A surface that mixes lysine and arginine with nonpolar side chains sets a binder two tasks: covering the greasy parts, and leaving the positive charges either paired or in water. That is the problem at this largely helical site on a Crp/Fnr family transcriptional regulator, and the binder is an antibody Fv.

Target: MKEHVEKIRVLIENFDEETLRTLDSITTVLDLKKGELLLQQGEVCRKSYQLVSGVARKFFISEKKEITTEFFFKDDVAISFKSYLYQKPSAEIIECITDVQVEAVDYVSFEQIKRQNPQLMEYDILLTELYNIWLEDRLFDFHVLSAKERYLSLLKKSPEYFHHIKLTHIASYLGISLETLSRIRAKI

Starting Fv: VH: QVQLLQGGAGLLKPSETLSLTCAVYGGSVSDLVWSWIRQPPGKGLEWIGEINPDGDTYYNPSLESRISISVDTSKNQVFLRVRFVTAADTAVYFCSGAVYDPEEQSVKEIWGQGTMVTVSS VL: DIVMTQSPLSLPVTPGEPASISCRSSQSLLDSDGFDFVVWYLQKPGQAPHLLIYLVDLRASGVPGRFSGSGSGTDFTLKISRVEVEDVGVYYCMQFLEGSSTFGQGTKLEIK

Structure prediction before any mutation:
């Protein structure tokens, strides 16, 4: 993952002026309040949202429970990937859990400019590869690590989650109950 | 660095109400779970109860009818009240809290100094 | 009420020798998420207790590596690989599974 983040950083630094102008021409800045949705359940994910500031989460509802799959911080791209790629209704919801500023880019517009711009094509490929690596690691952790090991791994690797995110959302993300997480926090 | 300073009356008569305070320095009383524990002279520890950041309280079932734990955010203090005390309530009373240390990226437990409470016979 | 039973209650040890303290709960401390809700404390003479081990086997900050914990379900053990004079005090296990907490009776560790 670290190598892909570095490749993306270098690529962005080397965007030519035409690339920057073209991307800017299809980008809209949005400001949202805590609790507002970037994507509702059943809505088609027509845009990608890169966070400029704040925190958002992606979740779905199963058996009347919210299951948080992802958090988005500064520079992360908030997206319901299957819905975005296929332009079909999303089973997932994207919610601002703080006040948020995003840069929004329309799917159709980005697909059009990407075909004509090698730098944007490479950017899209690197982002998709990074996300795939992240998904593989997360899937592996759920199969290999105990709930205790996942909690300790999160605390070590991403302590900022515990500063900015409600315990209920962290518990959902780890696949443990709020009751368990609250008790762990009370004694640790 | 968070520190806890305990206060309150140390000598009571039977049937009076025990009132203890725990003042929090270097942190916010609203951010943590606060617990009260007591220790009768020469005996082991007994958990009394706790209060979480949401204001929910949990009490030792054997004491539940007589105790209350509360927080005063304006004074940055935690309180314990034990009603209808008897000689069996004679003990050292401790407050404790778990704090997150962002510098060490760890949770540590901080304890008050203890308050000796004696209930006359 | 979950009862926590410690053994032994008194533990005289020669410095440099190992020590082992057992804690048994009246019901399983393992919750549905796979956590065992037990901690160990040391209370040195004249002091408030301090945390040694949490969640069975995790050492608290500043606790020497000679302290270790193990166990699952109803049976838990604290071990000291080589006792030092500074380890004198009373050791308590505590459960915190469901809404309330319970201490064991304490194990007094003394130097022979």
């Amino acid at each position: 993952m670290k190598e892909h983040v570095e490749k993306i950083r270098v690529l962005i630094e080397n965007f030519d002026e035409e690339t920057l102008r073209t991307l800017d021409s299809i980008t809209t800045v949005l400001d949202l309040k805590k609790g507002e949705l970037l994507l509702q359940q059943g809505e088609v994910c027509r845009k990608s949202y890169q966070l400029v500031s704040g925190v958002a989460r992606k979740f779905f509802i199963s058996e009347k429970k919210e299951i948080t799959t992802e958090f988005f911080f500064k520079d992360d791209v908030a997206i319901s990937f299957k819905s975005y790629l296929y332009q079909k209704p999303s089973a997932e919801i994207i919610e601002c859990i703080t006040d948020v500023q995003v840069e929004a880019v329309d799917y159709v517009s980005f697909e059009q400019i990407k075909r004509q711009n090698p730098q944007l094509m490479e950017y899209d490929i690197l982002l998709t590869e990074l996300y795939n690596i992240w998904l593989e690691d997360r899937l592996f952790d759920f199969h290999v690590l105990s709930a205790k090991e996942r909690y300790l791994s999160l605390l070590k690797k991403s302590p900022e989650y515990f500063h900015h995110i409600k315990l209920t959302h962290i518990a959902s993300y780890l696949g443990i109950s709020l009751e368990t997480l609250s008790r762990i926090r009370a004694k640790i | 660095q968070v520190q806890l300073l305990q206060g309150g009356a140390g000598l009571l008569k039977p049937s009076e109400t025990l009132s203890l305070t725990c003042a929090v320095y270097g942190g916010s009383v609203s951010d943590l779970v606060w617990s009260w524990i007591r220790q009768p002279p020469g005996k082991g520890l007994e958990w009394i109860g706790e209060i979480n950041p949401d204001g929910d309280t949990y009490y030792n079932p054997s004491l539940e009818s007589r105790i209350s734990i509360s927080v005063d955010t304006s004074k940055n203090q935690v309180f314990l009240r034990v009603r209808f005390v008897t000689a069996a309530d004679t003990a050292v009373y401790f407050c404790s809290g778990a704090v997150y240390d962002p510098e060490e990226q760890s949770v540590k437990e901080i304890w008050g100094q203890g308050t000796m409470v004696t209930v006359s016979s | 009420d979950i009862v926590m039973t410690q053994s032994p209650l008194s533990l005289p040890v020669t410095p440099g020798e190992p020590a082992s303290i057992s804690c048994r709960s009246s019901q399983s401390l393992l919750d549905s998420d796979g956590f065992d809700f037990v901690v160990w404390y040391l209370q040195k003479p004249g002091q408030a207790p301090h945390l040694l081990i949490y969640l069975v086997d995790l050492r608290a900050s500043g606790v020497p590596g000679r302290f270790s914990g193990s166990g699952s379900g109803t049976d838990f053990t604290l071990k000291i690989s080589r006792v030092e004079v500074e380890d004198v005090g009373v050791y308590y296990c505590m459960q915190f599974l469901e809404g309330s907490s319970t201490f064991g009776q304490g194990t007094k560790l003394e130097i022979k």

Every structure and binding effect here is computed, and however plausible, none has been measured. H: and L: mark the binder's heavy and light chains, numbered sequentially rather than by an antibody scheme, and unprefixed residues are the target's. Each mutant is made from, and compared with, the best design so far, called the parent.

The first mutant combines L:F37H in CDR-L1 with L:F96G in CDR-L3. The starting Fv has no reliable modelled placement, so neither phenylalanine has known partners. The predicted result for binding is a loss relative to the parent. The placement stays uncertain, and no contact can explain the loss.

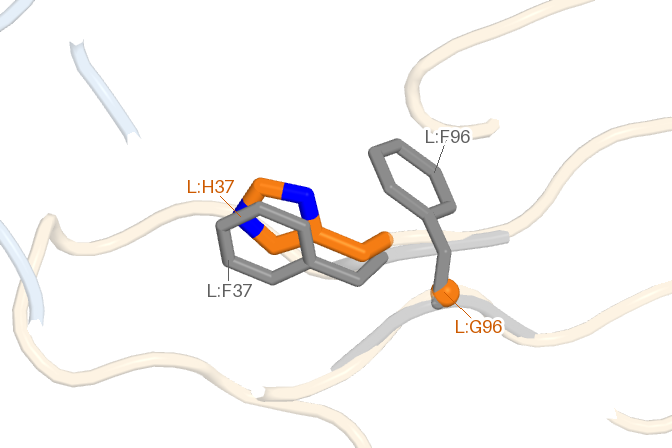
L:F37H and L:F96G, with the old binder laid onto the new pose and old side chains gray, new ones orange; target residues, blue in these close-ups, are too distant to appear. Throughout, dashed lines are the polar contacts of just the one model drawn; the text counts only contacts that most of the models share.

L:F35V and L:F37Y change two CDR-L1 phenylalanines, again without assignable contacts. Carrying them, the binder is expected to attach less firmly. Trading one ring for a small branched group and adding a hydroxyl to the other still yields no settled complex.

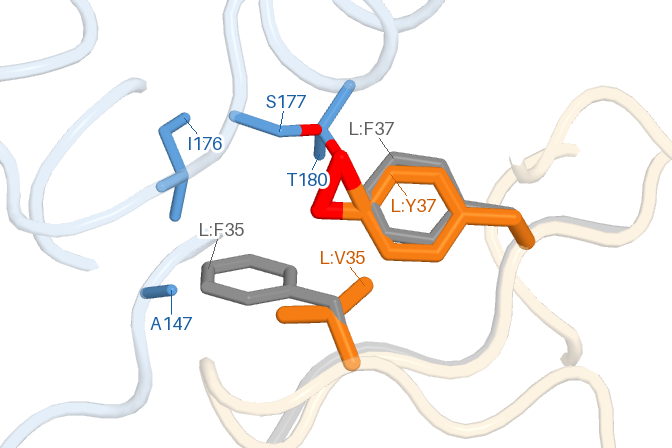
L:F35V and L:F37Y near A147, I176, S177 and T180, with the old binder laid onto the new pose.

H:V107F enlarges a CDR-H3 valine and comes with L:F37H, both at positions whose partners are undefined. The predicted effect on affinity is detrimental. With no trustworthy geometry the cause is unclear, and the starting Fv remains the parent.

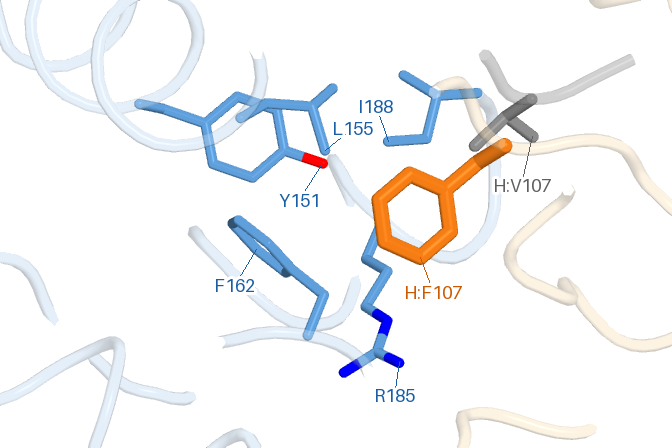
H:V107F with Y151, L155, F162, R185 and I188.

H:P53R in CDR-H2 and H:Q105E in CDR-H3 add opposite charges in place of residues with no established contacts. In modelled binding, the result is a gain over the parent, and both swaps are carried forward. The Fv now has a defined placement, in which H:E105 lies against K156 and forms a salt bridge with it, while H:R53 sits near the like charge of R185. The ion pair is the more obvious explanation, but the swaps are not tested apart.

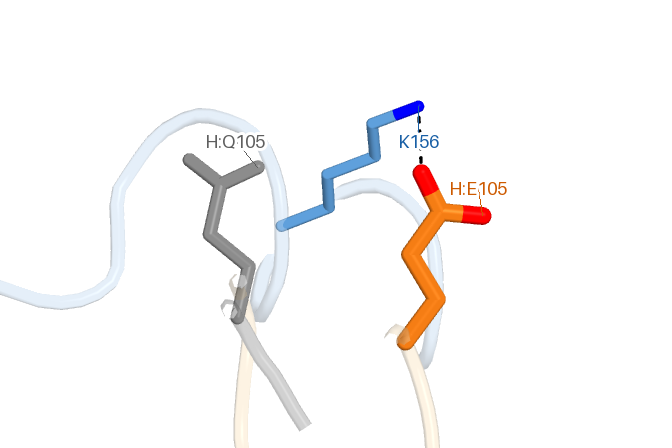
H:Q105E beside K156, with the old binder laid onto the new pose.

H:R53E reverses the charge next to R185, and H:Y58W enlarges a CDR-H2 tyrosine that has no consistent contact. This binder is predicted to hold the target less firmly. Its placement becomes uncertain, so the attractive pairing one might expect with R185 cannot be confirmed. Either swap could be responsible.

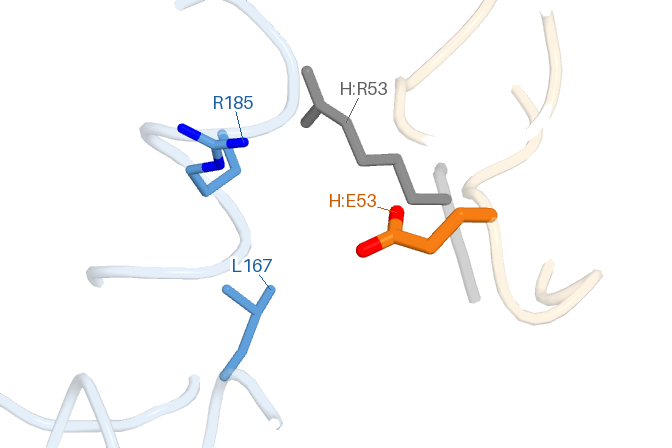
H:R53E with L167 and R185, the mutant laid onto the earlier design's pose.

L:L58V shortens a CDR-L2 leucine that rests against K148 and L152. The computed effect on affinity is beneficial, and the swap is kept. Valine only grazes those same residues. Since the swap stands alone it earns the credit, although less contact is no explanation in itself. The smaller side chain may let its neighbours seat more comfortably.

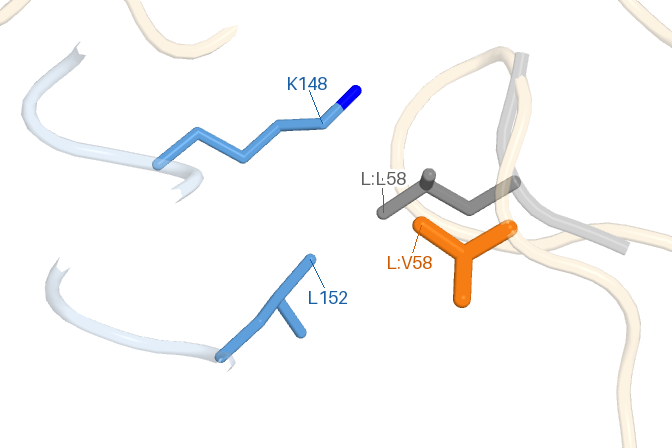
L:L58V beside K148 and L152.

In CDR-L3, L:L97R replaces a leucine that brushes R183, and L:S101D replaces a serine with no lasting contact. The prediction for binding is a gain, and this mutant becomes the parent. L:D101 forms salt bridges with R183 and K187, while L:R97 still only skims R183. Elsewhere H:N52 gains packing on A186 and L:L55 on I188, as L:D31 loses it on T180 and L:F37 on I184. An acid between two basic side chains is the likely benefit, though the arginine's share is unknown.

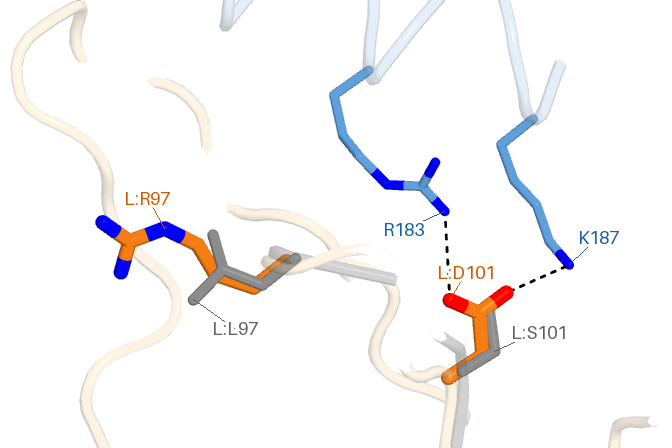
L:S101D and L:L97R with R183 and K187.

L:F37Y alters a ring that now lies against R183, and L:G99A adds a methyl to a CDR-L3 glycine just within reach of that arginine. With both, the binder is expected to attach far less firmly. No dependable placement survives. The hydroxyl may crowd the interface, or the loop may need glycine's backbone freedom.

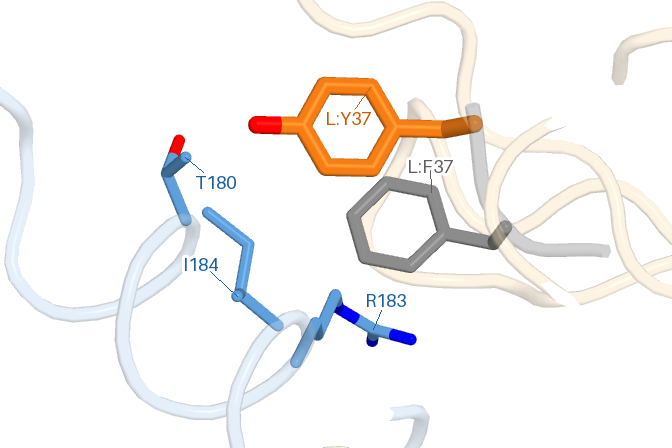
L:F37Y with T180, R183 and I184.

H:E105L and L:D33V turn two acids into hydrophobic residues. H:E105 pairs with K156, while L:D33, in CDR-L1, nestles against I176 and T180 and hydrogen-bonds to S177, including its backbone, and to T180. The predicted effect on affinity is strongly detrimental. The complex is no longer well defined. Neither new side chain can form a salt bridge or hydrogen bond, which probably matters, though the cost cannot be divided between them.

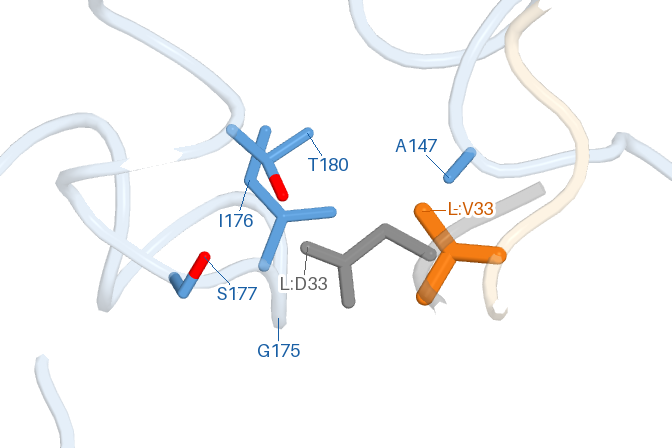
L:D33V with A147, G175, I176, S177 and T180.

L:F35L removes a ring that contacts A147, K148, Y151, I176, T180 and I184, and L:D57E lengthens a CDR-L2 acid paired with K148. Modelled binding shows a large loss relative to the parent. L:E57 keeps the salt bridge, but L:L35 reaches only K148, T180 and I184. Packing of H:N52 on A186 and H:E105 on K156 also goes, while L:D31 regains T180 and L:R97 pairs with E179. An underfilled pocket is the likeliest cause, though the longer acid may contribute.

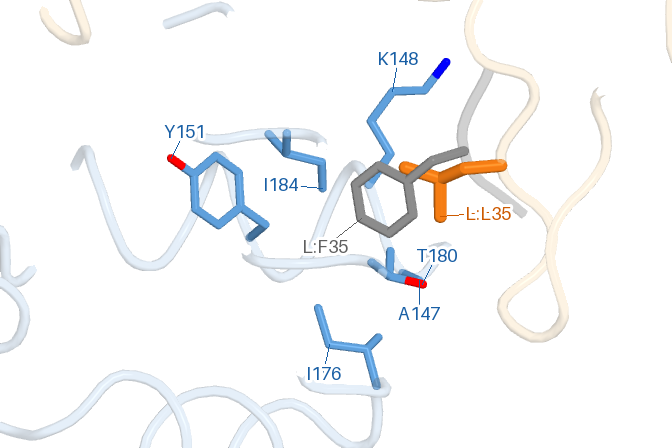
L:F35L with A147, K148, Y151, I176, T180 and I184.

H:V107I extends a valine that leans on I188, and L:F35W puts a larger ring into the pocket between Y151, I176 and I184. The binder carrying them is predicted to attach much less firmly. The model finds no secure placement. Tryptophan may be too large for a space that phenylalanine fits, but the isoleucine cannot be cleared.

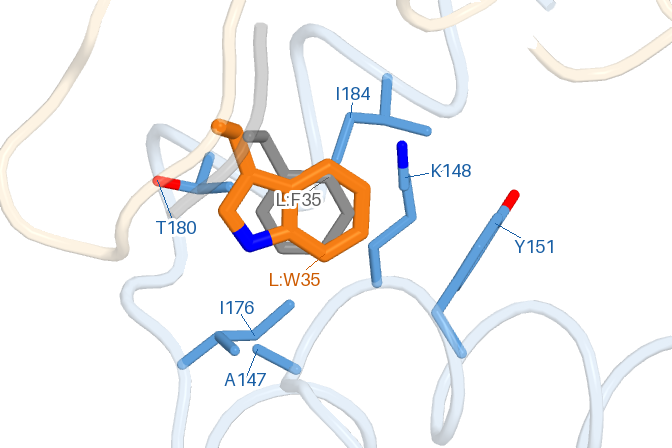
L:F35W with A147, K148, Y151, I176, T180 and I184.

H:L32F changes a CDR-H1 leucine with no regular contact, and H:E50N neutralizes a CDR-H2 glutamate that forms salt bridges with R183 and K187. The expected effect on affinity is beneficial, and both swaps pass into the parent. H:F32 also makes no regular contact, while H:N50 hydrogen-bonds to the backbone of A186. H:Y58 now meets A186, and L:R97 makes a backbone hydrogen bond to R183 despite their neighbouring positive charges. H:V107 eases off I188, and L:D101 retains only its bridge to K187. Perhaps two acids around the same basic pair are more than it needs, or the phenylalanine helps indirectly by shaping its loop.

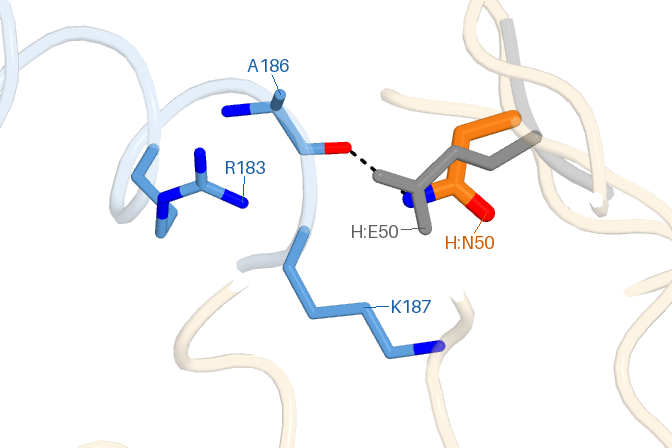
H:E50N with R183, A186 and K187.

L:R97L restores leucine at the position hydrogen-bonded to R183, and L:D101E lengthens the acid paired with K187. For predicted binding the result is parity, so the parent stays. L:L97 keeps the backbone bond without the charge repulsion, and L:E101 keeps the bridge and adds packing on K187. L:F37 regains I184 and L:Y41 hydrogen-bonds to K187, but H:V33 loses its packing on A186 and H:Y100 on K156. The main polar links persist, which may explain the tie.

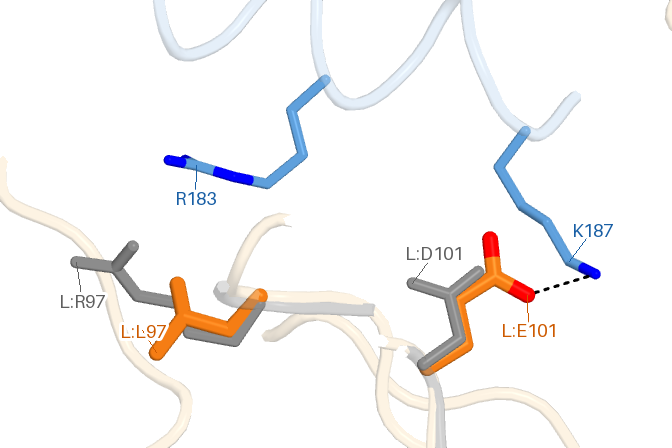
L:R97L and L:D101E with R183 and K187.

H:Y58R replaces the tyrosine resting on A186. This binder is expected to attach about as firmly as the parent, and the swap is not kept. H:R58 lies near the like charge of R183, and H:N50 loses its hydrogen bond to A186. Both look unfavorable, so the tie suggests a forgiving edge of the interface.

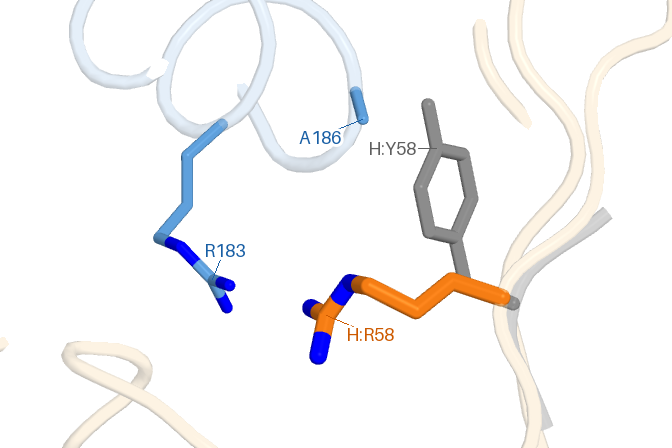
H:Y58R with R183 and A186.

H:V107I, at a valine now only grazing I188, is combined with L:F37I, at the ring lying against R183. The computed effect on affinity is severely detrimental. H:I107 packs against I188, L:I37 reaches R183 and I184, and L:D31 gains a salt bridge with R183. However, L:F35 loses Y151 and L:R97 loses its backbone bond. The branched side chains may shift the Fv at the expense of better contacts, though neither is tested alone.

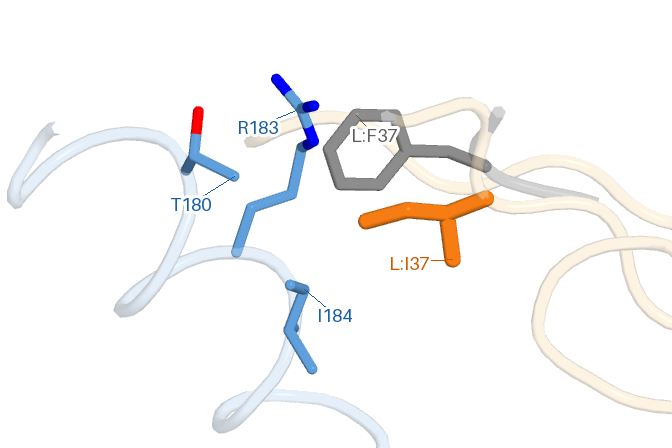
L:F37I with T180, R183 and I184.

The best design overall carries H:L32F, H:E50N, H:P53R, H:Q105E, L:L58V, L:L97R and L:S101D. It is predicted to bind far better than the start, with a well-defined interface.

Final Fv: VH: QVQLLQGGAGLLKPSETLSLTCAVYGGSVSDFVWSWIRQPPGKGLEWIGNINRDGDTYYNPSLESRISISVDTSKNQVFLRVRFVTAADTAVYFCSGAVYDPEEESVKEIWGQGTMVTVSS VL: DIVMTQSPLSLPVTPGEPASISCRSSQSLLDSDGFDFVVWYLQKPGQAPHLLIYLVDVRASGVPGRFSGSGSGTDFTLKISRVEVEDVGVYYCMQFREGSDTFGQGTKLEIK

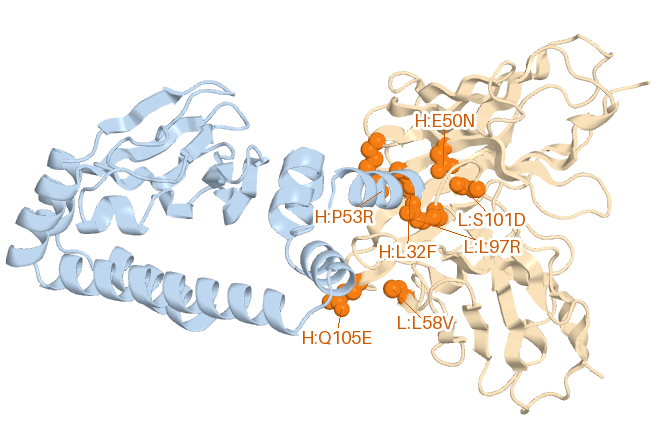
The whole final complex, with the target pale blue, the binder pale orange and side chains that differ from the start as orange spheres.

The predictions favor an aromatic centre flanked by well-placed acids. Phenylalanine at L:35 fills the pocket lined by Y151, I176 and I184, while L:F37 lies along R183 and L:F96 along R183 and K187. Carboxylates meet K156 from H:105, K148 from L:57 and K187 from L:101, where either length appears tolerable, and L:D33 hydrogen-bonds to S177 and T180. Around these, H:Y100 covers L155 and K156, and L:Y54 and L:L55 cover I188. The models prefer valine to leucine at L:58 and accommodate a neutral amide at H:50, whereas H:58 and L:97 seem permissive.

The predictions argue against replacing L:F35 or L:F37, enlarging H:V107, or making H:E105 and L:D33 hydrophobic, although each warning rests on paired swaps. They also discourage adding acid simply because the site is basic: a carboxylate appears useful only where it can meet its partner without disturbing the surrounding packing.